An arginine, long enough to pack against and charged enough to pair with an acid, sits amid the helical site considered here on protein MIX23 from Endopterygota. The binder is a 90-residue minibinder. Nothing was measured: every structure and outcome comes from a predictive model.

Target: MMICPDFLEFQDNLKKMRILDDKIVYALNTSIPTESFKNKVDATSACQDLHAQIQKGHTERESVIKNCILATAESVKNLKAAKEANPNDFEILKNLKAEQKKLRLLQTEISVEEVIREKTNKLFTEKCRSYFKPDTL

Starting binder: QNSSEKRLLLALLMNLLFEVVDELEDENEEFEEIAEKADELYDRGFENDDSIISGIETLIDILEENFGPSSDGSPKQRFSKIKSLFSYLQ

Structure prediction before any mutation:
Amino acid sequence: MMICPDFLEFQDNLKKMRILDDKIVYALNTSIPTESFKNKVDATSACQDLHAQIQKGHTERESVIKNCILATAESVKNLKAAKEANPNDFEILKNLKAEQKKLRLLQTEISVEEVIREKTNKLFTEKCRSYFKPDTL
Amino acid sequence: QNSSEKRLLLALLMNLLFEVVDELEDENEEFEEIAEKADELYDRGFENDDSIISGIETLIDILEENFGPSSDGSPKQRFSKIKSLFSYLQ
Repeated sequence: MMICPDFLEFQDNLKKMRILDDKIVYALNTSIPTESFKNKVDATSACQDLHAQIQKGHTERESVIKNCILATAESVKNLKAAKEANPNDFEILKNLKAEQKKLRLLQTEISVEEVIREKTNKLFTEKCRSYFKPDTL
Repeated sequence: QNSSEKRLLLALLMNLLFEVVDELEDENEEFEEIAEKADELYDRGFENDDSIISGIETLIDILEENFGPSSDGSPKQRFSKIKSLFSYLQ
């Protein structure tokens, strides 16, 4: 969010946020009927609510990941400048390598997020297309 | 679809290659220049899947040049597995 913790703590927090998609997948598989017209009003309302949850959750996670990437990229930039000023300072070199690794791991989380969002959106479309057709899927 | 899963797998392969680079650099300071080349390649960024693939190929070439036929050990074994996975993805 505003603070970008070490990567293991960040990853644990992101995993907790990603539980939302597991719950949405479960709801889509158990609460949305496959037959038209059975409980159509309830299914339309459920699909609208699930769509809102998907949009909010994916937007929040995207913001958290991007903010941490921006903070870490700025740290890498500053450490590169410090390295040029003190090229033989092993502490600067060690910190630069650690931040570069953190940045690579954070950027991989963008790719993980893409897979998760694609899976959730695909299932939402498959289950809810008869009741609700959002413009963002 | 395959494109988002392929991008994730390519990103993971890149991270594994950097783990090999980092371990070699920790074991022998003569690999520091190679690590800097790898970091510079990564810093340029990747615009699309083809540029990610080209980046992986370049990093593999850099590492193969330094692992010669007489090299042994855990980093080389991991490197060989990474190359096999990369070939499978293509």

That arginine is the target's R104, initially contacted by binder F18, D22, D39 and Y42. Binder helix 1 also runs along target T108 to E118, while helix 2 reaches target K80 and K83. Every change is in the binder, and each mutant is built from and compared with the parent, the best design so far.

## Mutant 1

Were the binder to carry Q1M/D49R/I56L, how would it fare against the parent?

Prediction: Likely better, so all three changes are carried forward. Neither the N-terminal position nor the two in helix 3 contact the target steadily, before or after. Binder S4 even stops packing against target E114, so the contacts leave the gain unexplained.

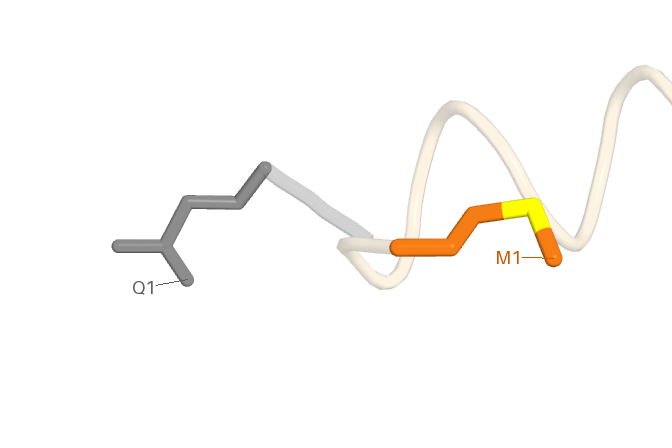
Q1M, with the old side chain (gray) overlaid on the new (orange) and no target residue (blue in these close-ups) near enough to draw. Dashes in these pictures mark polar contacts in a single prediction; the description keeps to bonds found in a majority of the models.

## Mutant 2

What does A11L/E65S do to binding?

Prediction: It impairs binding. In helix 1, A11 grazes target T108 and S111, while the larger leucine grazes only S111. Position 65 stays off the interface. Binder L12 gains packing on target T108, but binder D39 loses its salt bridge to R104. Leucine may add bulk without a useful fit.

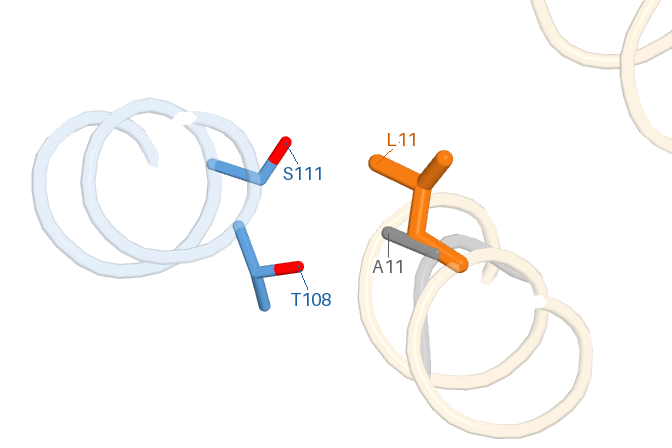
A11L beside target T108 and S111.

## Mutant 3

Does L8Q/A11G/F18T make the association less stable?

Prediction: Yes, far less, and the model finds no convincing pose. In the parent, L8 packs against target S111, V112 and V115, and F18 against R104. Polar replacements plausibly weaken both patches, while glycine may loosen helix 1.

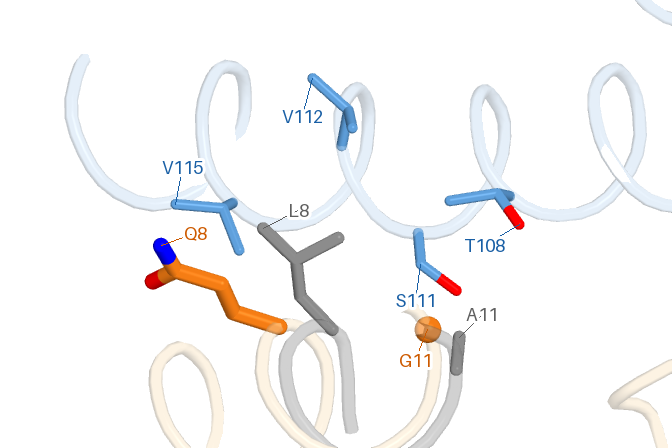
L8Q/A11G, laid onto the parent's pose, with target T108, S111, V112 and V115.

## Mutant 4

How would a binder with N2S/L10A compare?

Prediction: Likely on par, and the parent stays. Near the N-terminus, serine hydrogen-bonds to target E118, which asparagine only brushes. Position 10 has no steady contact either way. Binder S4 regains packing on target E114 and the D39 bridge to R104 disappears, so gains and losses may cancel.

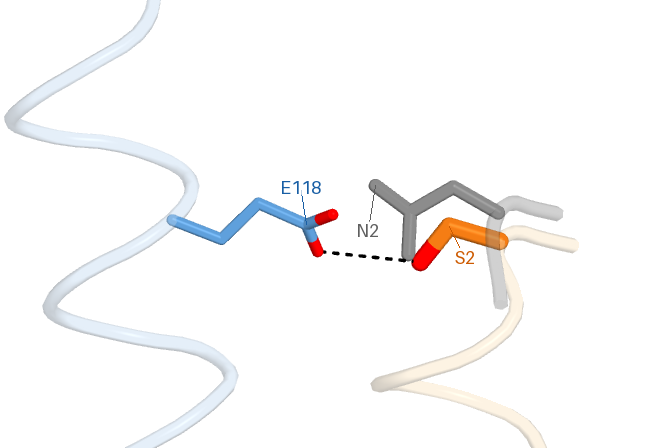
N2S beside target E118.

## Mutant 5

What effect does R7H/F18W have on binding?

Prediction: It impairs binding severely. Histidine, shorter and mostly uncharged, reduces the R7 salt bridge with target E114 to a hydrogen bond. Tryptophan still packs on target R104, and binder Y42 gains a hydrogen bond to that residue's backbone. The lost charge pair is a plausible cause, though the larger ring may contribute.

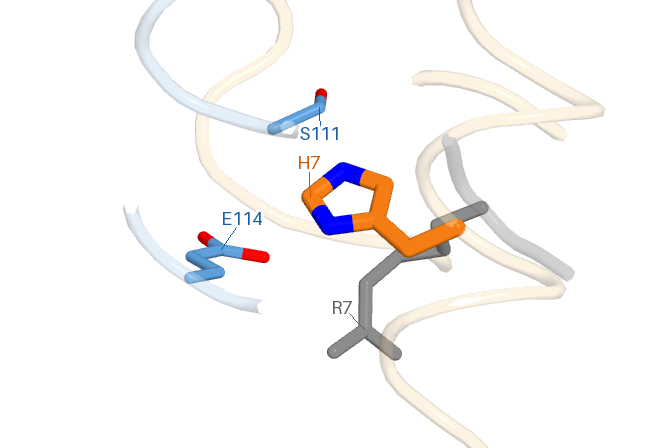
R7H with target S111 and E114.

## Mutant 6

Is the complex less stable with S3H/E25D/E40V?

Prediction: Yes, it is less stable. Aspartate keeps position 25's salt bridge to target K97, and positions 3 and 40 make no steady contact. Binder E19, D26 and D39 gain bridges to target lysines, but D39 leaves R104 and Y42 stops packing on target Q107. Extra charge pairs evidently need not improve a design.

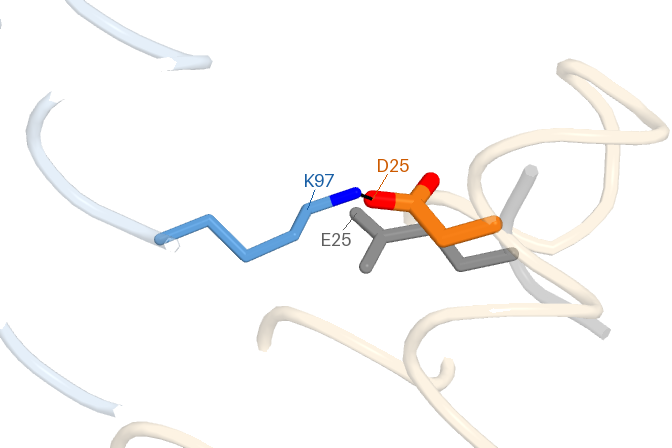
E25D beside target K97.

## Mutant 7

With N2H/E5D, how would the binder fare?

Prediction: Likely far worse, with no reliable placement on the target. The parent's N2 only skims target E118, but E5, early in helix 1, packs on V115 and pairs with K119. Aspartate keeps the charge yet may be too short to do both jobs.

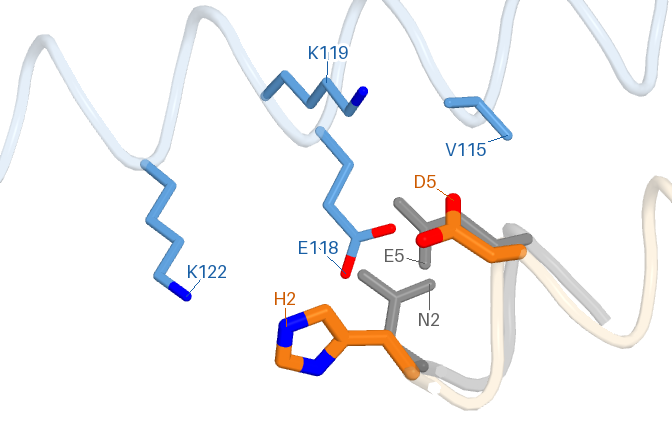
N2H/E5D, overlaid on the parent's pose, with target V115, E118, K119 and K122.

## Mutant 8

How does L8F/F18L/E36R affect binding?

Prediction: It greatly impairs binding, leaving the pose uncertain. Phenylalanine may crowd L8's place by the target valines, and leucine removes the flat ring lying against R104. In helix 2, arginine reverses a charge that pairs with target K83. Any of these could be responsible.

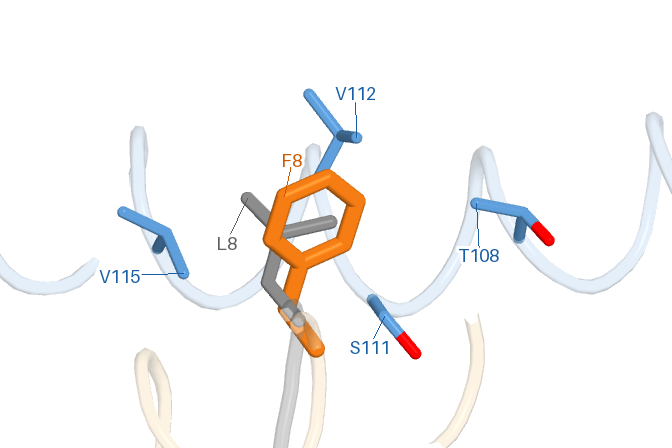
L8F with target T108, S111, V112 and V115.

## Mutant 9

Does Y42D/I52P destabilize the association?

Prediction: Yes, greatly. Y42 packs on target R104 and Q107. Aspartate keeps the R104 packing and adds a salt bridge there, but gives up Q107, while binder D39 loses its own bridge to R104. Proline makes no steady contact and may distort helix 3, so the aspartate cannot be judged alone.

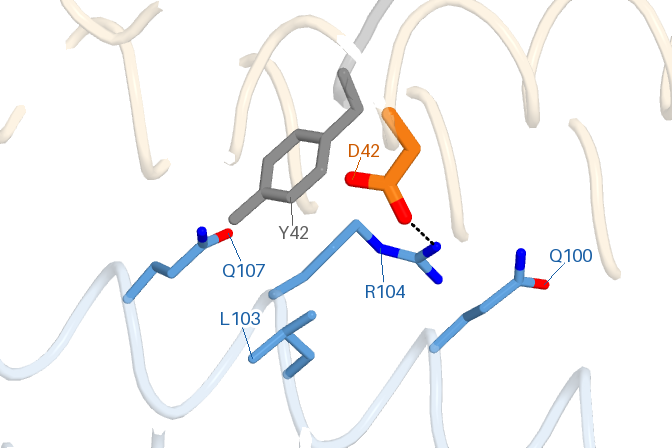
Y42D among target Q100, L103, R104 and Q107.

## Mutant 10

How would a binder carrying N15S/E36Q/E47D perform?

Prediction: Likely far worse, without a dependable pose. Serine may fall short of the hydrogen bond N15 makes with target T108, and glutamine lacks the charge E36 offers target K83. Loop residue E47 has no steady contact in this parent.

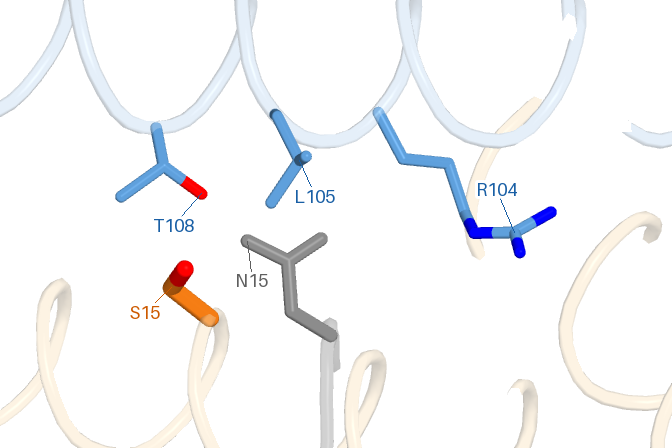
N15S near target R104, L105 and T108.

## Mutant 11

What happens to binding with A11Y/A35W?

Prediction: It weakens. Both alanines scarcely meet the target. Tyrosine now packs on target Q107 and T108 and hydrogen-bonds to Q107, while tryptophan, in helix 2, packs on K97. However, binder Y42 loses its Q107 packing and D39 its R104 bridge. The big rings may displace existing contacts as they add their own.

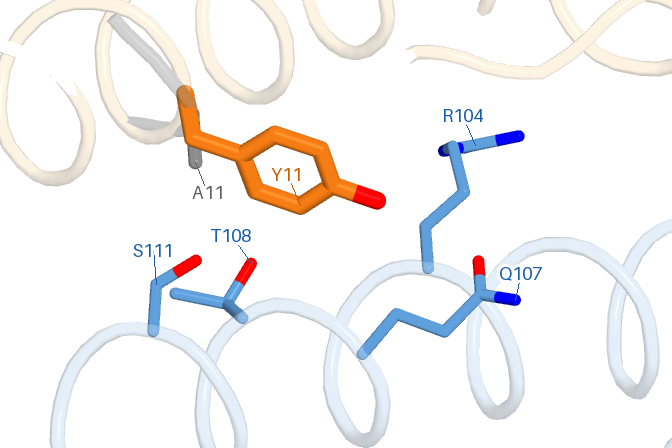
A11Y with target R104, Q107, T108 and S111.

## Mutant 12

Does N2S/Y42H make the association less stable?

Prediction: No, it becomes more stable, and this mutant becomes the parent. Histidine trades tyrosine's packing on target R104 and Q107 for packing on Q100 and a hydrogen bond to R104. S2 only grazes target E118. Binder R7 gains contact with target S111, and S4 with E114, although the bridges from E36 to K83 and D39 to R104 vanish.

Since N2S appears in the neutral mutant 4, the compact, polar ring is the likelier contributor, though it is never tested alone.

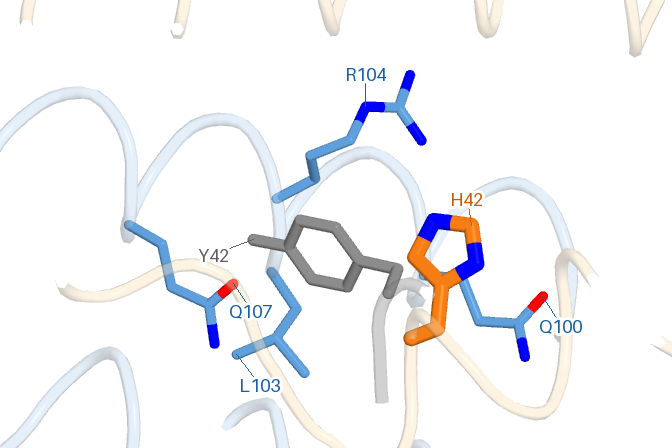
Y42H among target Q100, L103, R104 and Q107.

## Mutant 13

Were L12A/D22L introduced, how would the binder fare against this new parent?

Prediction: Likely far worse, with no trustworthy pose. In the parent, these helix 1 residues only brush the target, L12 at T108 and D22 at K97. Such light contacts do not explain so large a drop.

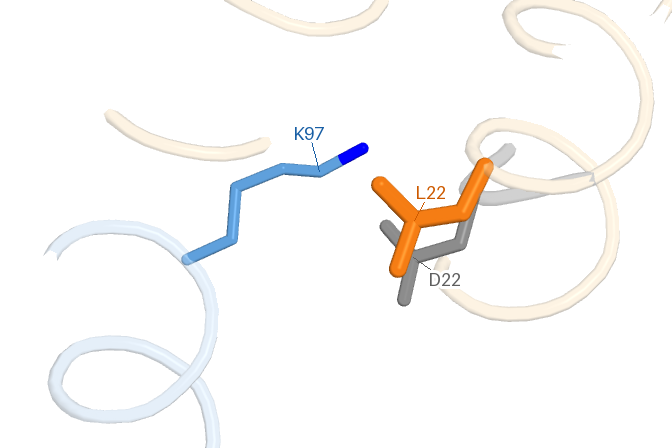
D22L, laid onto the parent's pose, near target K97.

## Mutant 14

What does S4P/E5Y/F18Y do to binding?

Prediction: It sharply impairs binding. Proline keeps position 4's packing but loses the hydrogen bond to target E118. Y5 still packs on V115 but cannot form a salt bridge with K119. Y18 stays against target R104, while binder M14 and N15 lose packing and a hydrogen bond there, respectively. A new bridge from binder D22 to R104 apparently cannot compensate.

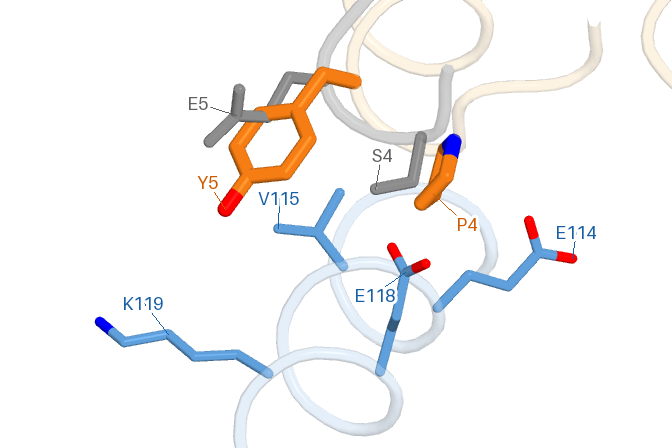
S4P/E5Y with target E114, V115, E118 and K119.

## Mutant 15

Does E5I/L8I leave the complex less stable?

Prediction: Yes, stability falls. I5 loses glutamate's contacts with both target V115 and K119. I8 keeps V112 and V115 but loses S111, and binder S4 slips off E114. This patch seems to need shape and charge as well as hydrophobicity.

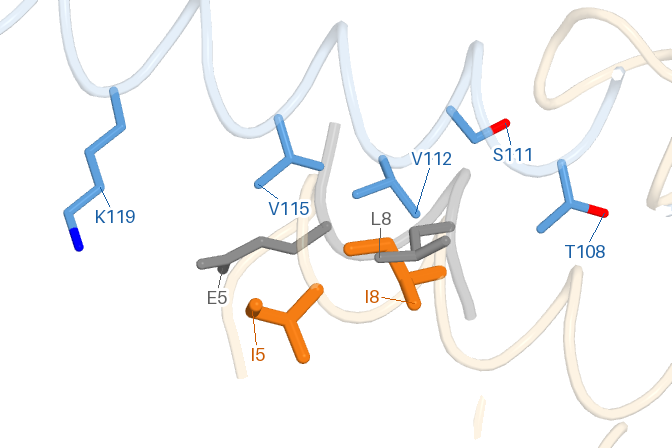
E5I/L8I with target T108, S111, V112, V115 and K119.

## Mutant 16

How would D22H/D39S/I52L compare with the parent?

Prediction: Likely far worse, and the model cannot settle on a pose. The parent's D39 pairs with target K80 and hydrogen-bonds to Q100, a role that short, neutral serine probably cannot fill. D22 and I52 only skim target K97 and S111, though their replacement may also matter.

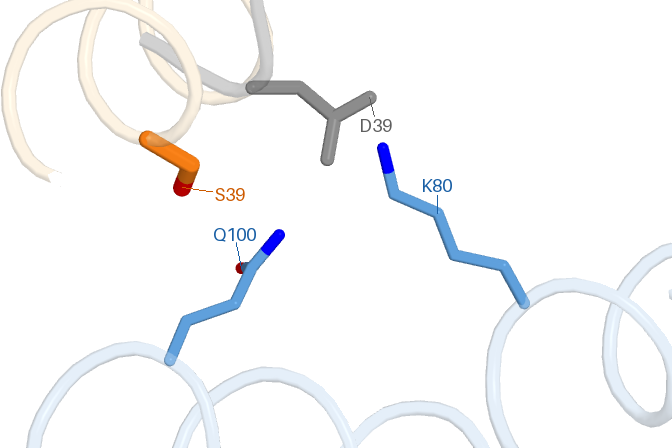
D39S, overlaid on the parent's pose, with target K80 and Q100.

## Mutant 17

How does E25D/G68T/S80E affect binding?

Prediction: It leaves binding about unchanged, and the parent stays. Aspartate again preserves the bridge to target K97, while binder positions 68, in a loop, and 80, in helix 4, stay off the interface. This hints that mutant 6 suffers from its other changes, although its parent differs.

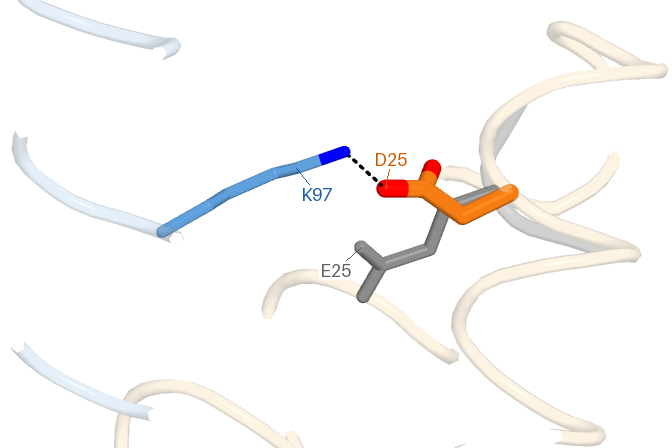
E25D next to target K97.

## What this target wants

The best design overall is mutant 12, carrying Q1M/N2S/Y42H/D49R/I56L. It is predicted to bind better than the start, with a confidently modelled interface.

Final binder: MSSSEKRLLLALLMNLLFEVVDELEDENEEFEEIAEKADELHDRGFENRDSIISGLETLIDILEENFGPSSDGSPKQRFSKIKSLFSYLQ

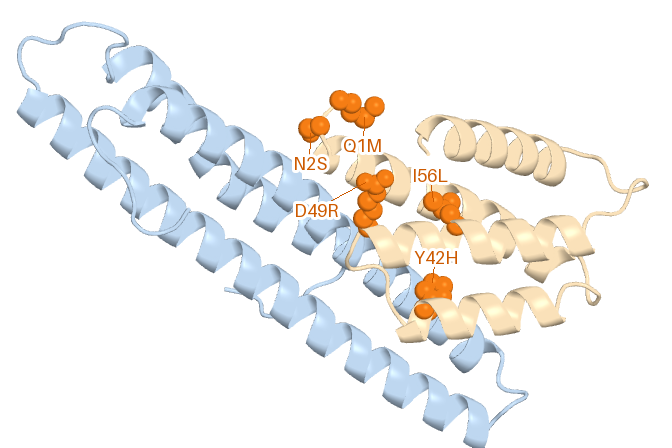
The final complex, with the target pale blue, the binder pale orange and side chains that differ from the start as orange spheres.

Because changes always come in groups, individual preferences are inferences. Early in helix 1, the predictions favor leucine at 8 against target S111, V112 and V115, surrounded by polar partners: S4 for target E118, E5 for K119 and R7 for E114. Position 11 seems best left as alanine.

Around target R104, they favor packing from binder M14, F18 and F46, with hydrogen bonds from N15, which also reaches target T108, and from histidine at 42. The target's lysines call for acids: binder E19 for K101, E25 and D26 for K97, and D39 and D43 for K80. Either acid appears acceptable at 25.

The predictions argue against replacing E5, L8 or F18, even with similar residues, and against removing the charge at 7, 22 or 39. They also discourage prolines in the helices and bulky side chains added merely to make more contact.